# Shaping a minibinder against Hamiltosporidium thioredoxin

The target is thioredoxin from Hamiltosporidium, a member of a family of small redox proteins. The binding site lies around its WCGPC active-site motif, and the binder is a 75-residue miniprotein.

Target sequence: MLRHIQIESKEQYFDILKKNNTIGFVKMYATWCGPCNTMSKELERYSLPIPVNLYEIDIDKVSELAVEYKIRNIPALLVVTAEGKQIDLLLGYKDVNVFESLVTKHLDK

Starting binder sequence: QNYPDSFELDLDLEKELVKLEVGEEHFKSPDEFYEWLLEEEGYPKDEMHRKAAEAMYRRILRKAKELREARRAAQ

Predicted complex (target, then binder):
């Protein structure tokens, strides 16, 4: 199961990461961004045998997180620690197979 | 299949314009700001970039207002 969690603020984001105390997956997007919308539609249909959280950040609403991670292109997929440290980054549209590979790379199987 | 479709964010320009406290006195509308981006920053002329420019203009105005309010609170 892929859980889509909308981030509404920088404080909420770091609080959720700390509470969950595990690796997080992040998608940065904007509503006017065509390739972002295409990727979001594909990820809505995607599922995993275990629960994985995908934190969704609208860069128009929480732009300080895009600045924090120095995101220069959207859509962007990040892997972060429970402390919010970036440990992987994929820029631009990626299909669900690439996202699945990212998840597999960072979670033990 | 990998398609490197993306939108490039001009975060350095946005940061600089916020630092200069750019506002409605510099660009009276999002469309005026978009026209400036076309001419000075080489933005493509299409609807996605027009909407992106509007979003950028509104972020700049919001952040510049926050900076001004932070300075008043520190006085």
């Amino acid at each position: 199961m892929l859980r889509h969690i909308q981030i509404e603020s920088k404080e909420q984001y770091f609080d959720i990461l700390k509470k969950n105390n595990t690796i997080g997956f992040v998608k940065m997007y904007a509503t006017w961004c065509g390739p972002c919308n295409t990727m979001s539609k594909e990820l809505e249909r995607y599922s995993l045998p275990i629960p994985v959280n995908l934190y969704e950040i609208d860069i128009d609403k929480v732009s300080e997180l895009a600045v924090e991670y120095k995101i220069r292109n959207i859509p962007a997929l990040l892997v972060v620690t429970a402390e919010g440290k970036q440990i992987d980054l994929l820029l631009g549209y990626k299909d669900v197979n690439v996202f699945e590979s990212l998840v597999t790379k960072h979670l033990d199987k | 299949q990998n398609y490197p479709d993306s939108f490039e964010l001009d975060l350095d320009l946005e940061k600089e314009l916020v630092k200069l406290e750019v506002g409605e006195e510099h660009f009276k509308s999002p469309d005026e700001f978009y026209e400036w981006l076309l001419e000075e920053e080489g933005y493509p002329k299409d609807e996605m970039h027009r909407k992106a420019a509007e979003a950028m203009y509104r972020r700049i105005l919001r952040k510049a207002k926050e900076l001004r309010e932070a300075r008043r609170a520190a006085q």

On the target, the site took in W32, C33 and P35, the loop from I71 to P75, the stretch from L91 to Y93, and a flank running from I59 to V67. The binder's N-terminal loop lay along it, with binder D5, F7 and L9 making backbone hydrogen bonds to target Y93, I74 and R72, respectively. The binder's helix 1 began beside target R72, and its helix 3 ran past target W32, D60 and S63.

All structures and outcomes here were computed, with each sequence change judged from a predicted interface rather than measured. Each trial applied two swaps to the best design so far and was compared with it.

## The N-terminal loop and its flanking helices

Trial 1 made the D5L+S6I mutant, which was predicted to be affinity-reducing. Binder L5 kept the backbone hydrogen bond to target Y93 and the packing on P35, and added packing on Y93. Binder I6 lay against target N73, L91 and G92, but lacked the hydroxyl with which serine had hydrogen-bonded to N73. Binder K63 also lost its bond to target S63. The added nonpolar contact apparently did not repay the lost polar ones.

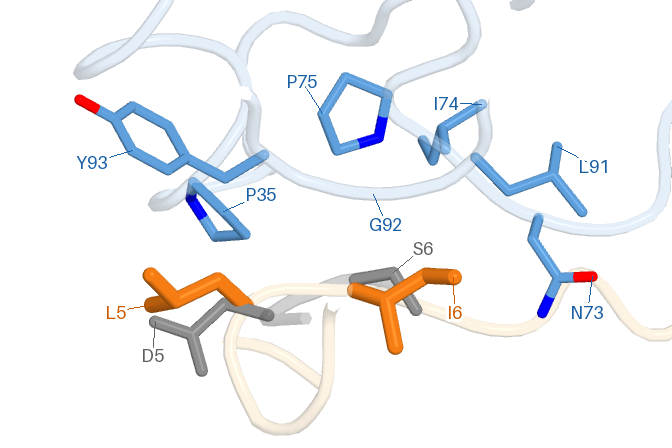
Binder swaps D5L+S6I near target P35, N73, L91, G92 and Y93, with old side chains gray, new ones orange and target residues blue. Dashes in these pictures mark polar contacts in a single prediction; the discussion ignores those that don't recur across predictions.

In trial 2, E8D+K63L within the binding region disfavored binding in the model. The shorter binder D8 hydrogen-bonded to target N73, where glutamate had only packed, but binder S6 lost its own bond to that residue. Leucine at binder position 63 could not replace lysine's hydrogen bond and scarcely reached target S63. One polar partnership had displaced another, and a second had simply gone.

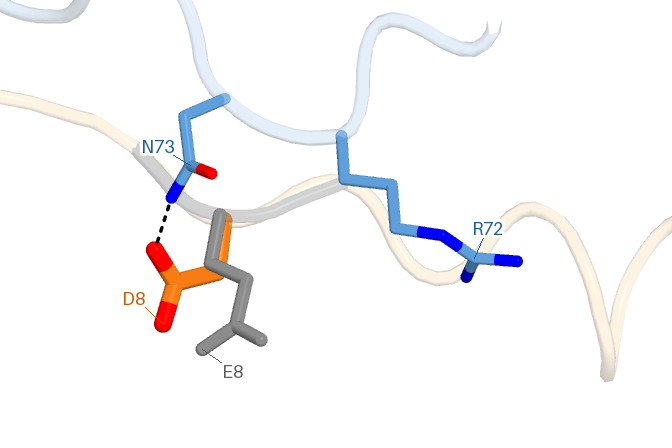
Binder swap E8D beside target R72 and N73.

Per the model, trial 3's F7Q+D12N probably lowered affinity by a large margin. No reliable pose emerged, so only the old contacts offered clues. Binder F7 had packed on target W32, and binder D12 had formed a salt bridge with target R72. Replacing an aromatic ring and a negative charge with neutral amides plausibly weakened both anchors.

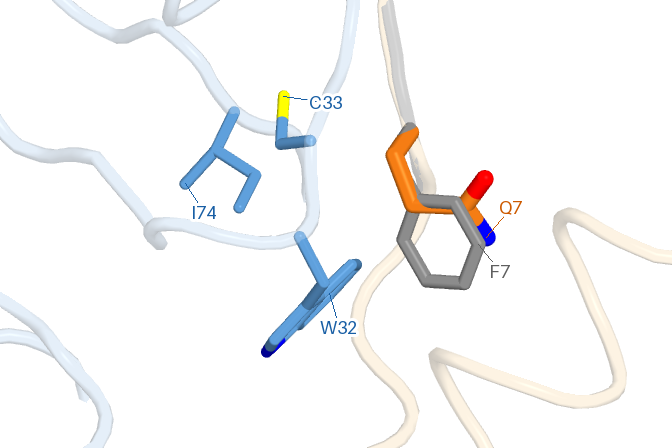
Binder swap F7Q with target W32, C33 and I74.

Trial 4 altered the binder by F7M+L11Q, and its predicted grip loosened. Binder M7 kept the backbone bond to target I74 and touched W32, C33 and P35. Binder Q11 hydrogen-bonded to the backbone of target A66 and I71 and packed on V67, where leucine had made only glancing contact. These richer contacts did not explain the decline, though a flexible methionine may suit W32 less well than a flat ring does.

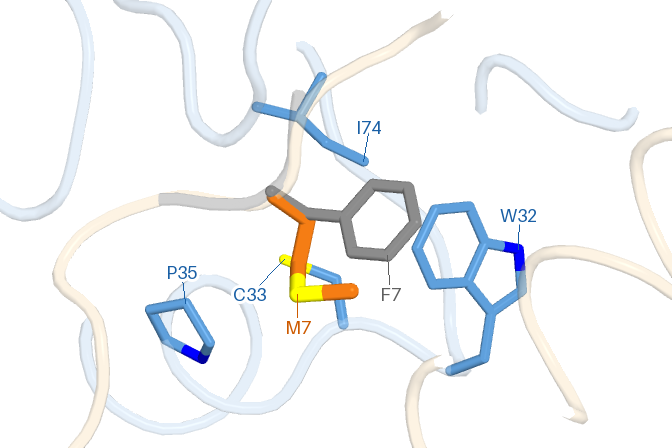
Binder swap F7M among target W32, C33, P35 and I74.

## The central loop and helix 3

Trial 5 tested L9Q+R59H, which came out behind the best design so far in the prediction. The binder adopted a different pose. Binder L9 had packed on target R72 and I74, whereas Q9 sat by W32, C33 and P35, hydrogen-bonded to the G34 backbone, and took up backbone pairing with I74. Binder H59 met target W32, abandoning arginine's salt bridge to D60. Losing a hydrophobic anchor and a charge pair together may have let the binder slip.

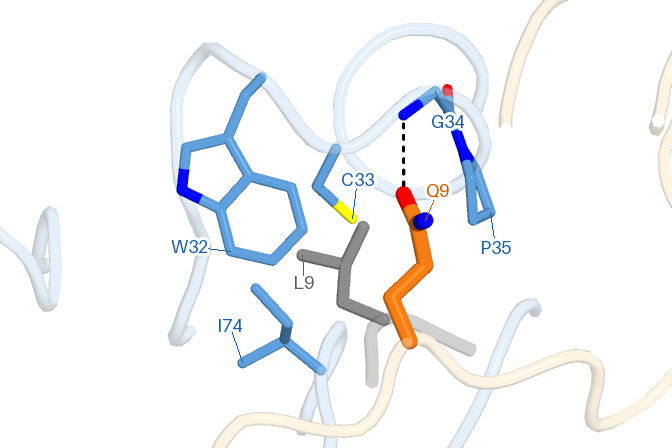
Binder swap L9Q near target W32, C33, G34, P35 and I74, with the old binder laid onto the new pose.

In silico, the affinity of trial 6's R59A+K63T variant declined steeply. The model could not place it with confidence. Binder R59 and K63 had reached from helix 3 to target D60 and S63, and the short, uncharged replacements probably could not span that distance.

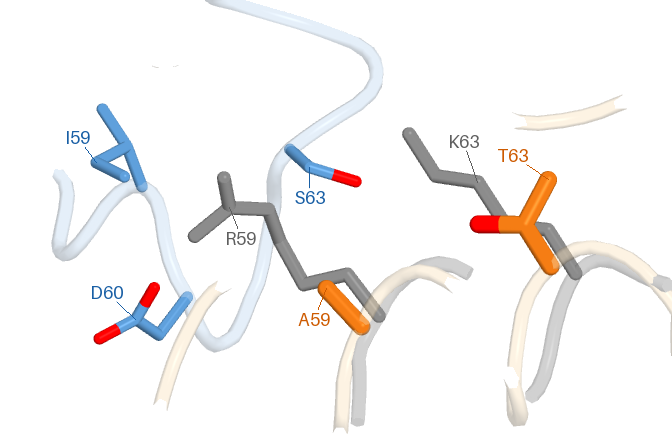
Binder swaps R59A+K63T near target I59, D60 and S63, with the variant laid onto the earlier design's pose.

The mutant of trial 7, F7M+L9M, was predicted to be strongly affinity-reducing. Its pose was also uncertain. Binder F7 and L9 had packed on target W32 and on R72 and I74, and methionine kept their hydrophobic character but not their shapes. F7M had been less costly alongside L11Q, which suggested that changing both loop anchors was especially disruptive.

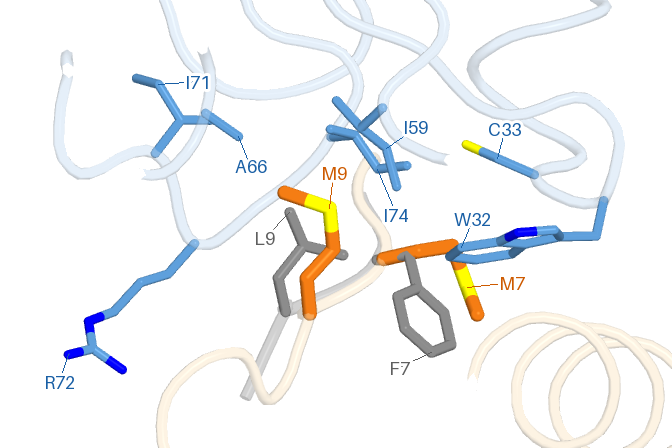
Binder swaps F7M+L9M with target W32, C33, R72 and I74.

In trial 8, E8D+M48D was predicted to strongly disfavor binding. No dependable pose was found. Binder M48 had rested on target C33, and aspartate would bring a charge to that largely nonpolar spot. Since E8D had also appeared in the milder decline of trial 2, M48D was the likelier cause, though it was never tried alone.

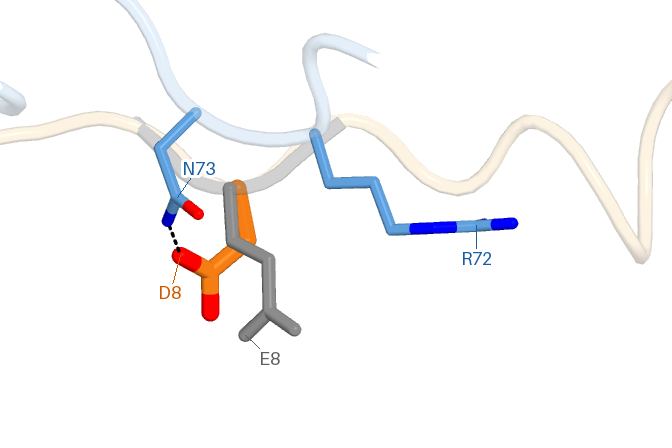
Binder swap E8D next to target R72 and N73.

## Around helix 1 and the binder's body

According to the model, trial 9's D5N+L11F probably boosted affinity. Binder N5 gave up packing on target P35 but kept the backbone bond to Y93, which did not need an acidic side chain. Binder F11 packed on target S63, A66 and V67, and binder Y3 gained contact with target L91. The larger ring plausibly covered a patch that leucine had hardly reached, although the two swaps' contributions could not be separated. Both were carried forward.

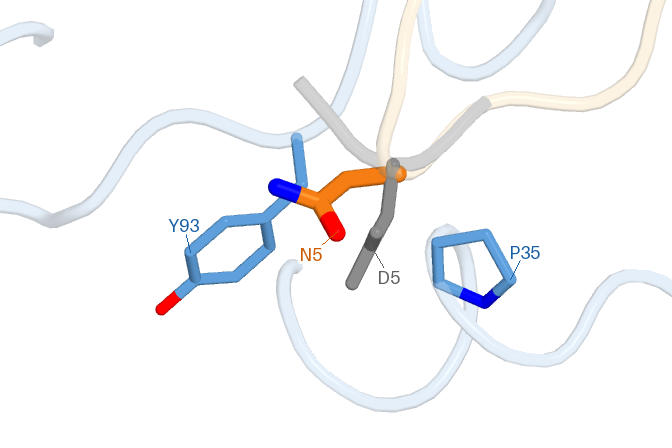
Binder swap D5N beside target P35 and Y93.

Trial 10 altered this new best design by L9M+R59N, and its modelled grip loosened greatly. Binder M9 kept leucine's contacts and added target I59 and I71, but binder N59 only grazed target D60, with no salt bridge. Binder M48 and A55 lost their packing on target C33 and W32, and binder S6 lost its bond to N73. Helix 3 appeared less securely seated.

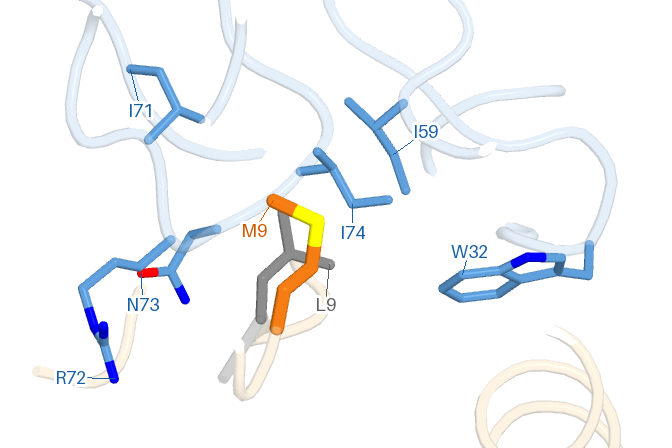
Binder swap L9M among target I59, I71, R72 and I74.

When H26I+E35K was tested in trial 11, it came out ahead of the best design so far in the prediction. Neither binder position, one in a loop and one in helix 2, made lasting contact with the target before or after. Contacts therefore did not explain the gain, which might have reflected the binder's own fold or charge. Both swaps were kept.

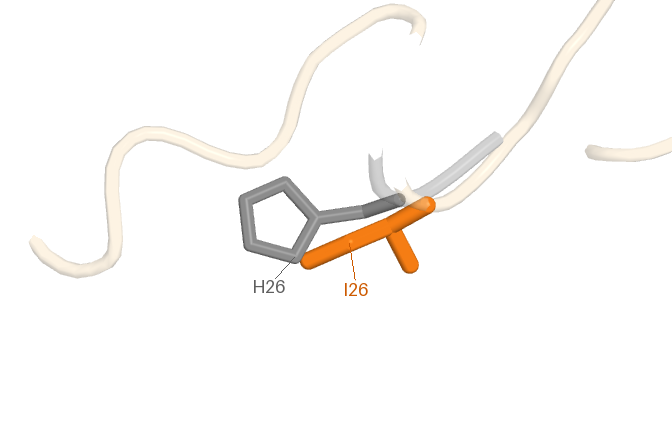
Binder swap H26I, with no target residue close enough to draw.

For trial 12's F11K+K51R variant, computed affinity declined sharply. Binder K11 left the patch formed by target S63, A66 and V67 and only brushed I71 and R72. Binder R51 still packed on target W32, but binder M48 lost C33. Lysine was probably a poor match for the mostly nonpolar patch, and it brought a positive charge near target R72.

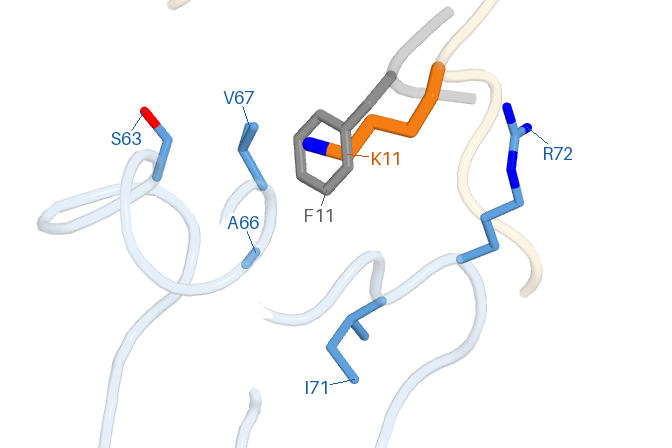
Binder swap F11K with target S63, A66, V67, I71 and R72.

Trial 13's mutant, F7L+K51R, was classed by the prediction as strongly affinity-reducing. Binder L7 and R51 both still packed on target W32, and the backbone bond to I74 survived, so the contacts gave no clear reason. Leucine may have covered the tryptophan less well than phenylalanine, but K51R, shared with the previous trial, was equally suspect.

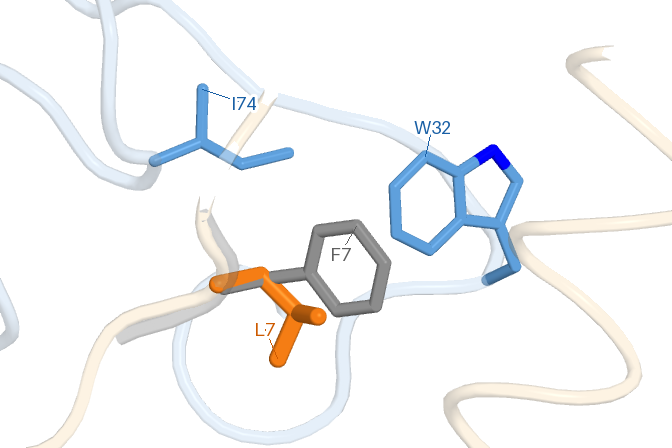
Binder swap F7L beside target W32 and I74.

In trial 14, E21F+P44L favored binding in the model. Binder position 21 in helix 1 and position 44 in a loop had no steady contact with the target in either version. Any benefit was presumably indirect, perhaps through how the binder's helices were held together. This pair was carried forward too.

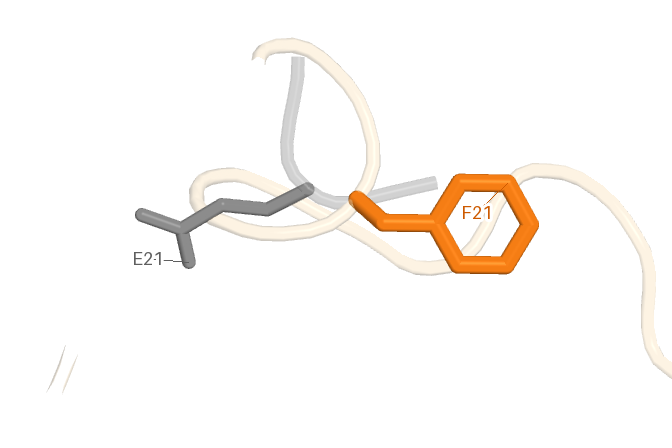
Binder swap E21F, with no target residue near enough to be shown.

## Polar edges and the tryptophan face

Per the model, trial 15's S6F+K63S probably lowered affinity. Binder F6 packed on target N73 in place of serine's hydrogen bond, much as isoleucine had in trial 1. The new serine at binder position 63 no longer held contact with the target's S63. Each swap removed a hydrogen bond, and either could have contributed.

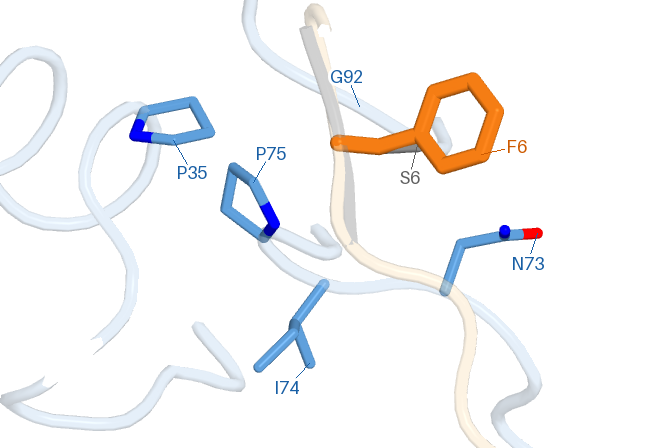
Binder swap S6F near target P35, N73, I74, P75 and G92.

Trial 16 altered the binder by A52W+K63S, and its predicted grip was greatly loosened. Binder W52 packed on target W32 and I59, but binder A55 lost its contact with W32, and binder position 63 again lost its hydrogen bond. The drop exceeded that of trial 15, which shared K63S, suggesting that tryptophan was too bulky where alanine had let helix 3 lie close.

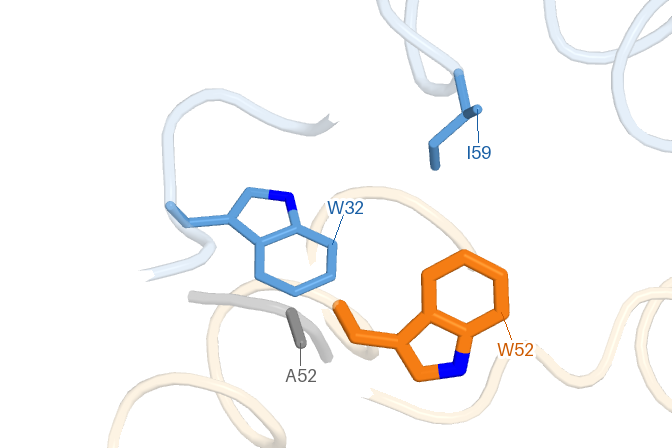
Binder swap A52W against target W32 and I59.

Trial 17 tested A52N+R59A, which was predicted to finish far behind the best design so far. The model settled on no trustworthy pose. Asparagine put a larger, polar group where binder A52 had met target W32, while alanine at binder position 59 removed the charge that had paired with target D60. Either could have unseated helix 3.

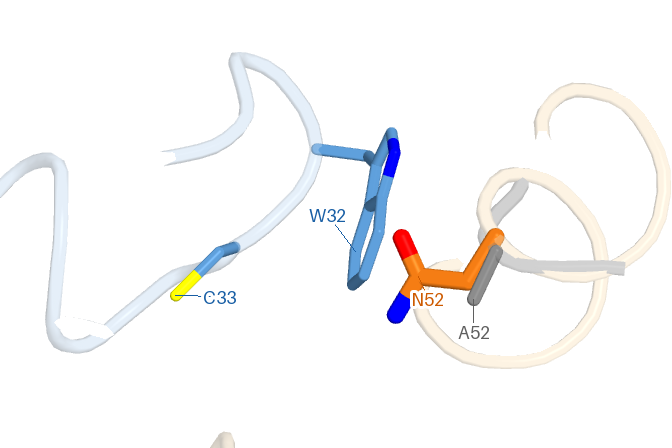
Binder swap A52N near target W32 and C33, with the variant laid onto the earlier design's pose.

## What this target wants from a binder

The best design overall came from trial 14 and carried D5N+L11F+E21F+H26I+E35K+P44L. It ranked far above the start, with a confidently predicted interface.

Final binder sequence: QNYPNSFELDFDLEKELVKLFVGEEIFKSPDEFYKWLLEEEGYLKDEMHRKAAEAMYRRILRKAKELREARRAAQ

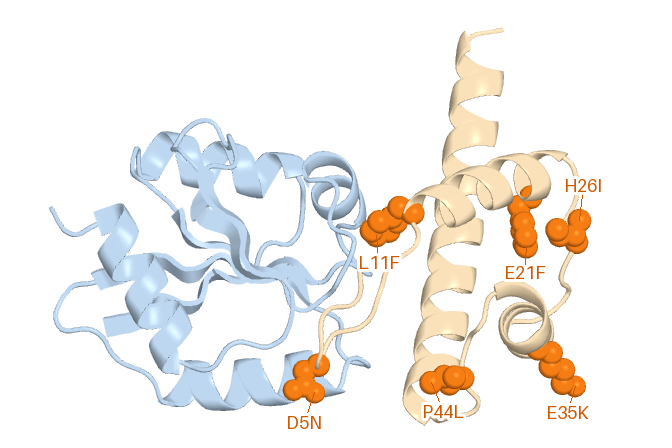
The whole final complex, with the target pale blue, the binder pale orange and the side chains that differ from the start as orange spheres.

The predictions favored a binder loop paired through its backbone with target Y93, I74 and R72, with aromatic F7 against target W32 and branched L9 against R72 and I74. They also favored a large hydrophobic side chain, F11, over target A66 and V67. Along helix 3, the preferred face combined nonpolar M48, small A52 and A55, and K51 around target W32. Polar partners framed this core: binder S6 for target N73, acidic D12 for R72, basic R59 for D60, and long R62 and K63 for S63.

Because swaps came in pairs, these preferences remain inferences. The predictions argued against replacing binder F7, L9 or K51 even with similar residues, enlarging A52, putting charge at binder positions 11 or 48, and trading hydrogen bonds or salt bridges for extra packing. They favored keeping those anchors intact while filling the patch beside helix 1 and exploring positions away from the interface.